# Substitutions in a minibinder against ribosomal protein uL18

Target, large ribosomal subunit protein uL18 from Legionella pneumophila: MNKQNARHRRGLKAKALIRKTGRSRLVVYRSGVHIYSQIVKSDQLGDKVLVASSTIDKELRSSLTGKSKVEQASLVGQLLGKRAKAAGITQVAFDRAGYKYHGRVKALAEGAREAGLDF

Starting minibinder, 89 residues: SAKDELIRELEEAVKEFEGAAKETAGVNPVLAYIYKIFAHQVKDIKGKLYEPRVRKELERFLRFAKRTMRNKPVIRKLIRIIERYLASQ

Structure prediction before any mutation:
């Protein structure tokens, strides 16, 4: 079984679990330069983004200067958790979208946990 | 070319996301911020269309767009644009 098939199956399992529990989802998108994260709630009325954070956020601009991509991802996660806490959100399901849990994706998740998100 | 057409459609999409962000800013700041993020992401994708891994980049972005806010008209239109391009390749 090749790596692409394993990544696809991991993504499908996470998505199924999220539907089962009904929790809001922490969704990530990683480009070469930037990382983006959103907490999304889905129901019969549709999808709603509750909070978001990314490396293009003006609030983070000075904090990101001189930092590695992994360090920047941690700061993005911390800001996401801070905004989630302010919005009354504590429990989420982490939707890696098939990314492996390492590098920038891991750093973002750990930053969000440090800021108080439970997943 | 198909890429030239996609570039024109993505340029229009950027303007639509920027417009939606402005229209929404006073009413729903979170949604306005999301529209600004999509505008930035679309600009980034447009700049990569001639890179060797463009299909993989488009598929990854499409997957993300579908997971977040597929029920918004401007996002649904973007999804259709990308899907049409991928289907023609």
């Amino acid at each position: 079984m090749n790596k692409q098939n394993a990544r696809h199956r991991r993504g499908l399992k996470a998505k199924a679990l999220i539907r089962k529990t009904g929790r809001s989802r922490l969704v990530v998108y990683r480009s070469g330069v930037h990382i983006y994260s959103q907490i999304v709630k889905s129901d019969q009325l549709g999808d709603k983004v509750l909070v978001a954070s990314s490396t293009i956020d003006k609030e983070l601009r000075s904090s990101l200067t001189g930092k590695s991509k992994v360090e920047q991802a941690s700061l993005v996660g911390q800001l996401l958790g801070k905004r989630a806490k302010a919005a009354g959100i504590t429990q989420v399901a982490f939707d890696r979208a098939g990314y492996k849990y390492h590098g920038r994706v891991k750093a973002l998740a750990e930053g969000a946990r440090e800021a108080g998100l439970d997943f | 070319s198909a890429k030239d057409e996609l570039i024109r459609e993505l340029e229009e999409a950027v303007k639509e996301f920027e417009g939606a962000a402005k229209e929404t800013a006073g009413v729903n700041p979170v949604l306005a911020y999301i529209y600004k993020i999509f505008a930035h992401q679309v600009k980034d994708i447009k700049g990569k269309l001639y890179e060797p891994r463009v299909r993989k980049e488009l598929e990854r972005f499409l997957r993300f767009a579908k997971r977040t806010m597929r029920n918004k008209p401007v996002i649904r239109k973007l999804i259709r644009i990308i899907e049409r391009y991928l289907a023609s390749q």

The site lies mostly on the target's β-strands and their neighboring loops. It offers aromatic rings (Tyr29, Tyr36), aliphatic side chains (Val27, Val49, Ile56) and polar groups (Gln38, Ser54, Asp57, Asp95). The binder meets it mainly with helices 2 and 3.

All structures and binding outcomes here are computed, and none is measured. Each variant is built on and compared with the best design so far, the incumbent.

## Y33N

The prediction for Y33N is that binding is flat. On helix 2, binder Tyr33 rests against target Ala52 and hydrogen-bonds to Ser54 and Asp57, while the shorter asparagine makes no lasting contact. The contacts do not explain why that loss is tolerated. The starting design remains the incumbent.

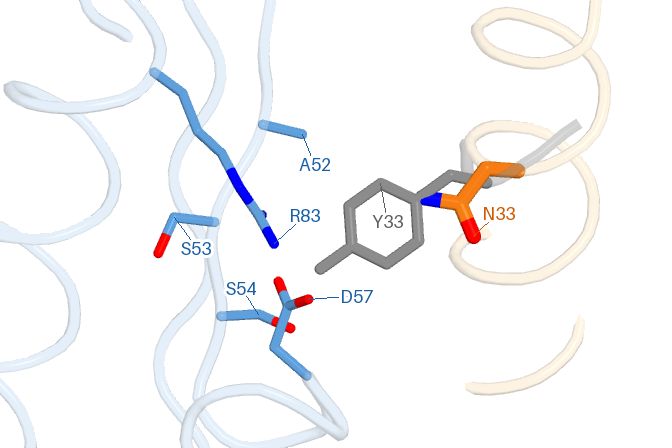
Y33N near target Ala52, Ser54 and Asp57, with the old side chain gray, the new one orange and target residues blue. The close-ups each come from a single predicted structure, whose polar contacts are dashed; the text follows the consensus of the predictions, so the two can differ.

## F64I

The binder takes F64I, and the computed outcome is a decline in binding. From helix 3, binder Phe64 spans target Val27, Val28, Tyr29 and Gln38. Isoleucine keeps Val27 and Tyr29 and adds Ala97, but gives up the other two. A broad ring probably covers these strands better than a branched chain does. Phe64 stays.

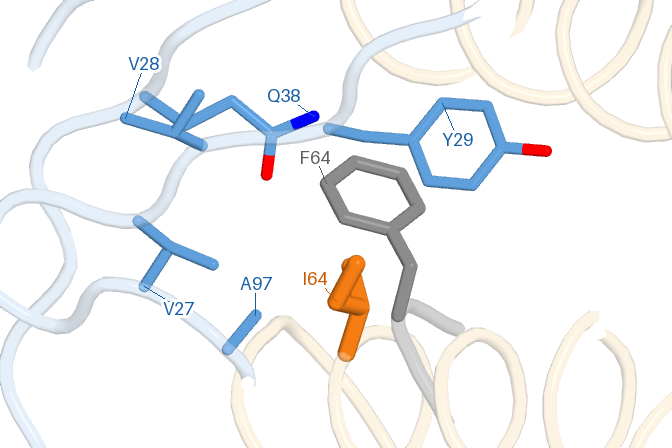
F64I with target Val27, Val28, Tyr29, Gln38 and Ala97.

## Q41I

The predicted effect of Q41I on binding is strongly favorable. Binder Gln41, on helix 2, touches only target Tyr36, whereas isoleucine lies against both Tyr29 and Tyr36. A compact nonpolar side chain plausibly fits these rings without the cost of burying an amide. Elsewhere, binder Thr68 gains a hydrogen bond to target Gln38. This variant becomes the incumbent.

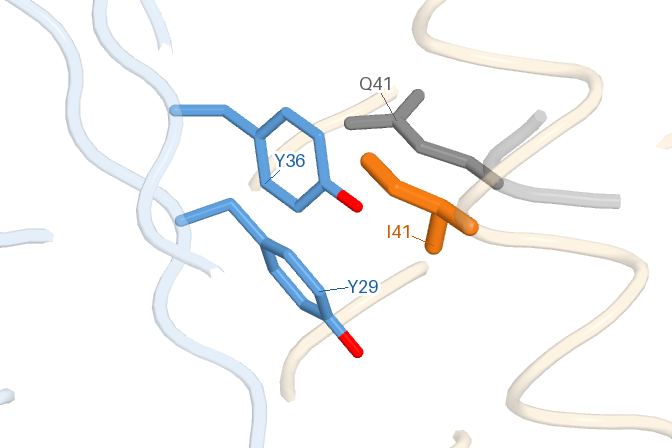
Q41I with target Tyr29 and Tyr36.

## H40S

H40S is expected to leave the binder about equally good. In the incumbent, His40 on helix 2 leans on target Ile56. Serine keeps that contact and also touches and hydrogen-bonds to target Tyr36, which may make up for the missing ring. The substitution is not kept.

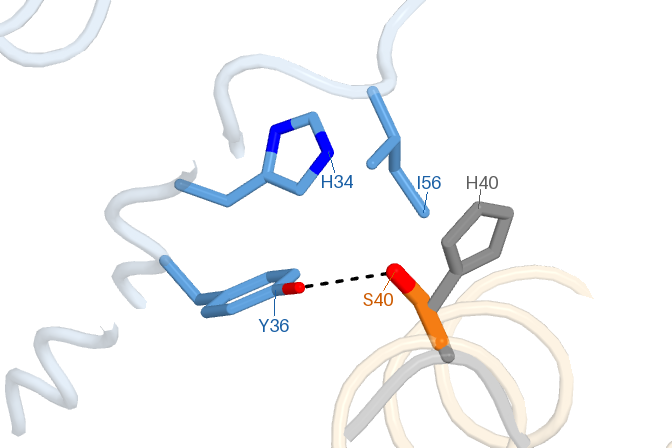
H40S with target His34, Tyr36 and Ile56.

## K36L, K56D and T68L

For K36L, K56D and T68L together, modelled binding is level. On helix 3, binder Leu68 cannot make threonine's hydrogen bond to target Gln38, but it still touches that residue and reaches Val49, possibly an even trade. Binder position 36 only grazes target Ile56 before and after, and binder position 56 has no steady partner. The incumbent stands.

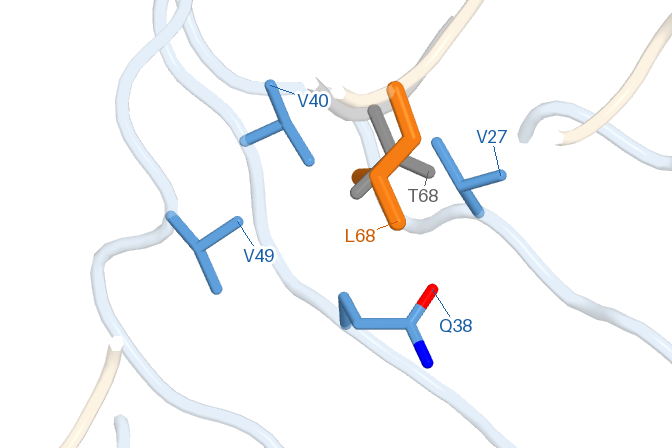
T68L with target Val27, Gln38, Val40 and Val49.

## V30I, K56S and E59Q

The binder receives V30I, K56S and E59Q, with essentially no change in predicted binding. On helix 2, binder Ile30 meets target Val49 as valine does, so the extra carbon finds no new partner. Binder positions 56 and 59, on helix 3, make no lasting target contact in either form. None of the three is carried forward.

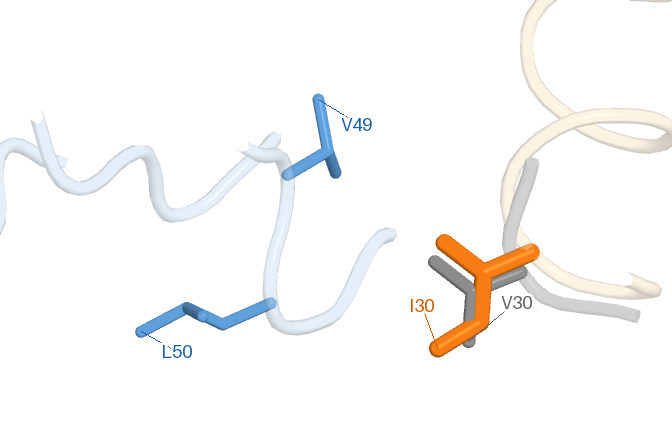
V30I with target Val49 and Leu50.

## K36E, V42T and I45V

The computed effect of K36E, V42T and I45V, all on helix 2, is favorable. Binder Glu36 settles against target Ile56, which lysine only brushes. Binder position 42 still has no steady contact, and position 45 still skims target Tyr29. Farther away, binder Met69 gains contacts with target Asp47 and Lys48. The improvement cannot be assigned to any one substitution, and all three enter the incumbent.

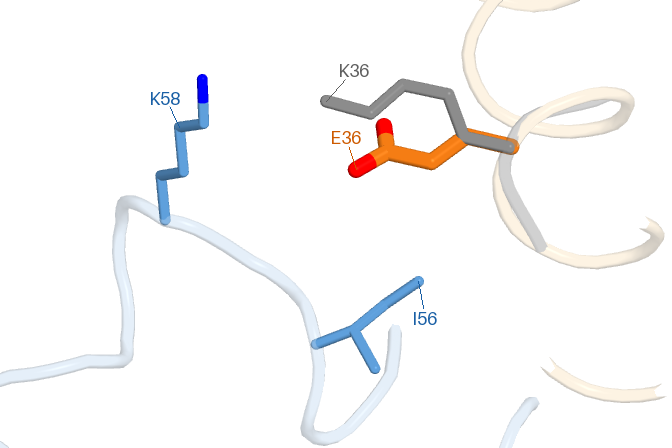
K36E with target Ile56 and Lys58.

## I41E

I41E is predicted to leave a far weaker binder. Glutamate still touches target Tyr29 and Tyr36 and even hydrogen-bonds to the latter, while binder Glu36 and His40 lose contact with target Ile56. Stripping water from a carboxylate beside two aromatic rings likely costs more than a hydrogen bond repays. Binder Ile41 stays.

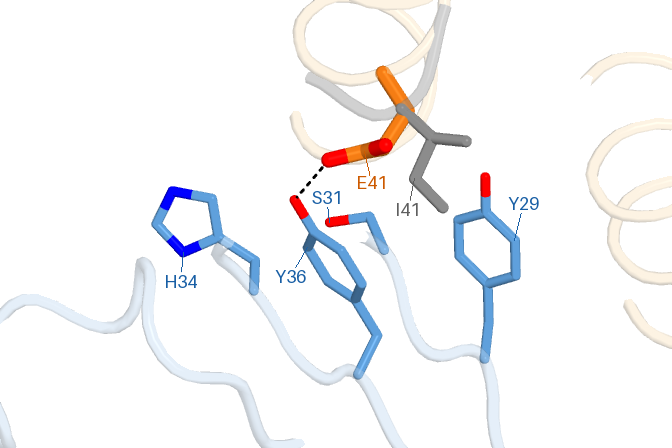
I41E with target Tyr29, Ser31, His34 and Tyr36.

## E57I, R63M and M69L

The call for E57I, R63M and M69L is that predicted binding is flat. On helix 3, binder Ile57 loses glutamate's hydrogen bond to target Tyr29. Binder Met63 stays against target Ala97 but lacks arginine's bond to its backbone. In the following loop, binder Leu69 keeps methionine's contacts with target Asp47, Lys48 and Val49. A new hydrogen bond from binder Arg60 to the backbone of target Gly98 may offset the losses. The incumbent is unchanged.

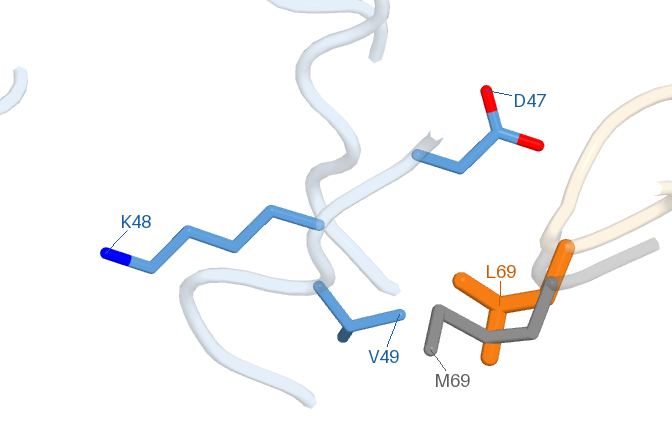
M69L with target Asp47, Lys48 and Val49.

## R60V, F61I and R67K

Helix 3 takes R60V, F61I and R67K, and modelled binding declines. Binder Val60 removes a positive charge near target Arg30 and exchanges contact with Tyr99 for Tyr29. Binder Ile61 touches target Tyr29, as phenylalanine does. Binder Lys67 preserves the salt bridge to target Asp95 and the backbone hydrogen bond to Arg25, and adds Val27. Binder Arg63, however, lets go of target Ala97. That may contribute, but no single substitution can be blamed. The incumbent holds.

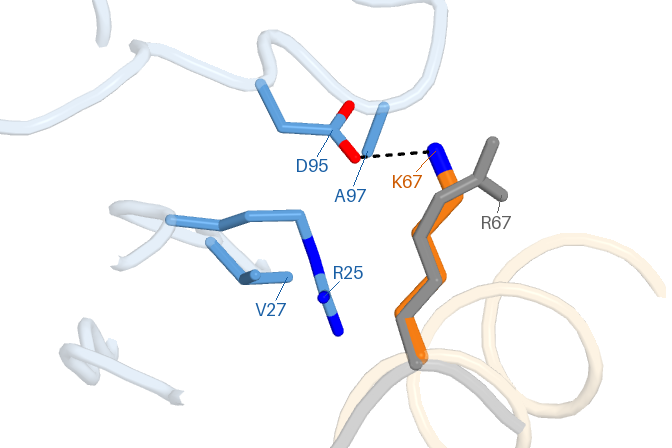
R67K with target Arg25, Val27, Asp95 and Ala97.

## F64V

The expected effect of F64V on binding is detrimental. Valine reaches only target Tyr29, losing the ring's contacts with Val27, Val28 and Gln38. Together with F64I, this suggests that being hydrophobic is not enough here, and that the side chain also needs breadth. Binder Phe64 is retained.

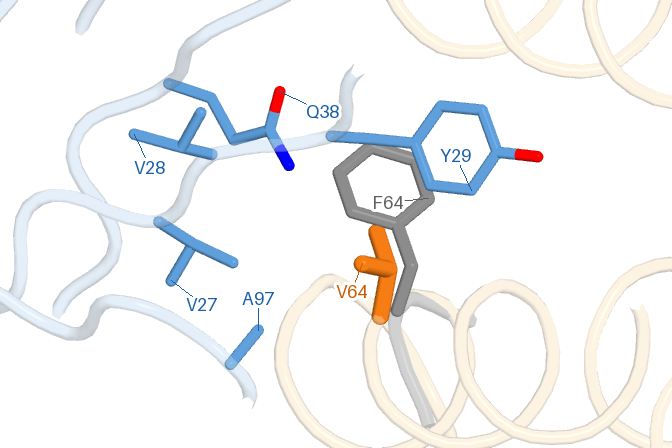
F64V with target Val27, Val28, Tyr29 and Gln38.

## K66R

K66R leaves a binder predicted to be about as good. Lysine and arginine at this helix 3 position both make only glancing contact with target Asp47, so neither the charge nor the contact changes. The incumbent stands.

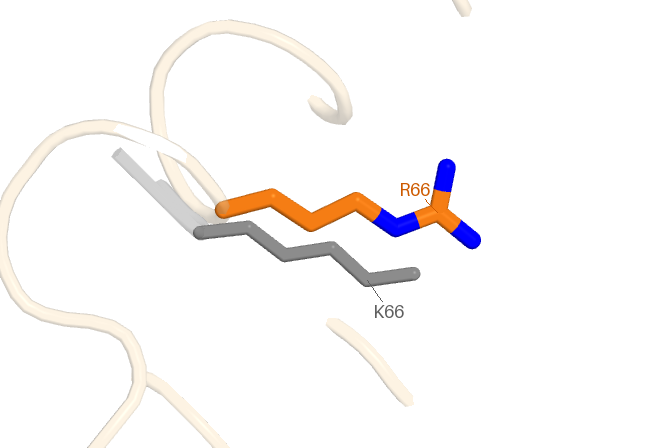
K66R, with no target residue near enough to be drawn.

## D44M, F61Q and M69I

For D44M, F61Q and M69I, computed binding is down. On helix 2, binder Met44 lies against target Ser31 and Tyr36, where aspartate hardly reaches Ser31. Binder Gln61 largely loses phenylalanine's contact with target Tyr29, and binder Ile69 keeps target Asp47 and Val49 but drops Lys48. Losing the aromatic pairing is a plausible cause, though this variant does not isolate it. All three are set aside.

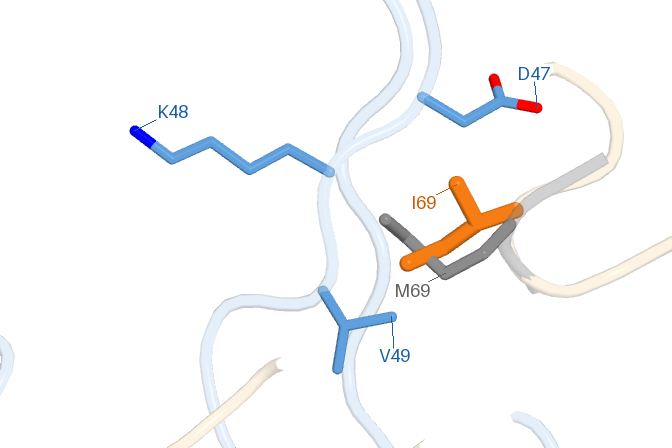
M69I with target Asp47, Lys48 and Val49.

## I34A

The binder takes I34A, and the predicted outcome is an improvement in binding. On helix 2, alanine keeps isoleucine's contact with target Val49. Around it, binder Val30 gains target Val51 and binder Thr68 gains target Val27 and Val40, while binder Glu36 and Met69 shed contacts. The smaller side chain may let both helices settle more closely onto the strands. This variant becomes the incumbent.

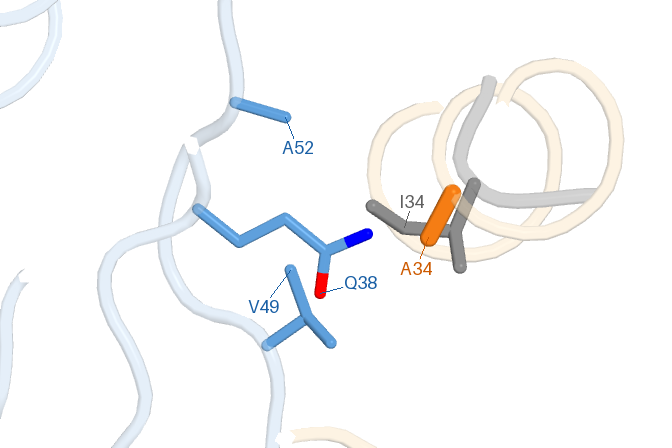
I34A with target Gln38, Val49 and Ala52.

## I41Y

The modelled effect of I41Y on binding is severely detrimental. Isoleucine touches both target Tyr29 and Tyr36, but tyrosine keeps only Tyr29, and binder Phe61 loses its own contact with that ring. The new side chain is probably too bulky for the space. Binder Ile41 stays.

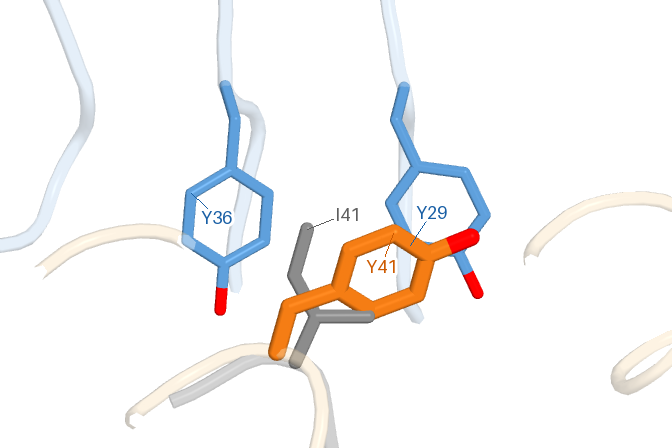
I41Y with target Tyr29 and Tyr36.

## A34L, F61I and F64G

A34L, F61I and F64G are expected to leave a much weaker binder. Binder Leu34 adds target Gln38 to its Val49 contact, but binder Ile61 scarcely reaches target Tyr29. Binder Gly64, with no side chain, retains only a faint touch on target Val27, and glycine also tends to destabilize helices. The result fits the single substitutions at positions 34 and 64, though the shares cannot be separated. The variant is dropped.

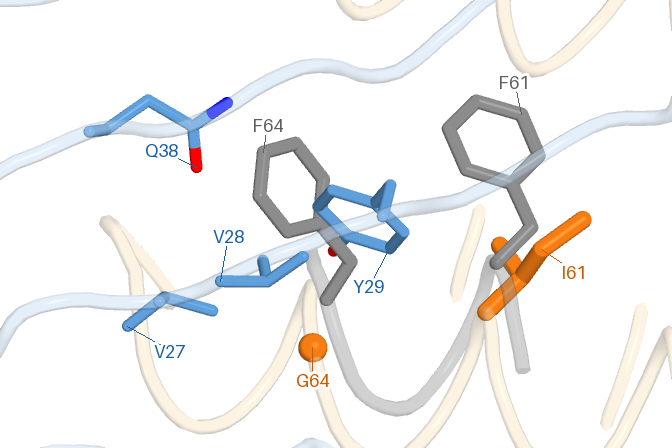
F64G and F61I with target Val27, Val28, Tyr29 and Gln38.

## The final design

The best design overall is the I34A variant, which also carries Q41I, K36E, V42T and I45V. It is predicted to bind far better than the start, and its interface is modelled with confidence.

Final sequence: SAKDELIRELEEAVKEFEGAAKETAGVNPVLAYAYEIFAHITKDVKGKLYEPRVRKELERFLRFAKRTMRNKPVIRKLIRIIERYLASQ

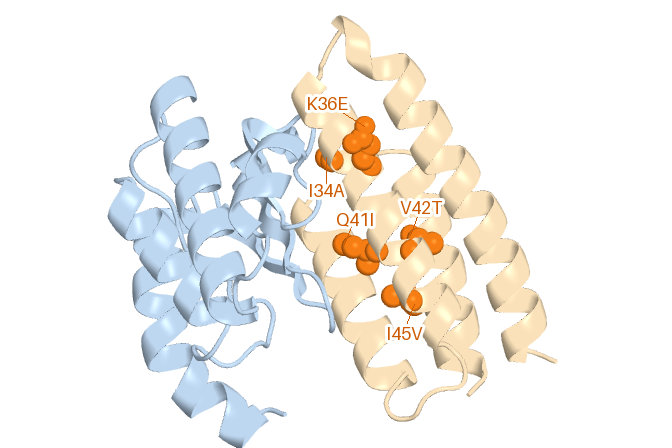
The whole final complex, with the target pale blue, the binder pale orange and side chains that differ from the start as orange spheres.

## What this target wants from a binder

The predictions favor nonpolar side chains sized to their places on the target's strands. Binder position 41 does best with isoleucine against target Tyr29 and Tyr36, where polar glutamine, charged glutamate and bulky tyrosine all fare far worse. Binder position 64 favors the broad ring of phenylalanine across target Val27, Val28, Tyr29 and Gln38. At binder position 34, beside target Val49, small alanine is preferred to isoleucine.

The best model also retains binder Phe61 against target Tyr29 and a salt bridge from binder Arg67 to target Asp95, though neither is tested alone. Likewise, binder Glu36, Thr42 and Val45 are supported only as a group. Binder positions 33, 40 and 66 each tolerate the one replacement tried, and hydrogen bonds alone are a poor guide to predicted binding. The predictions argue against putting charge or a large ring at binder position 41, shrinking position 64, or adding bulk at position 34.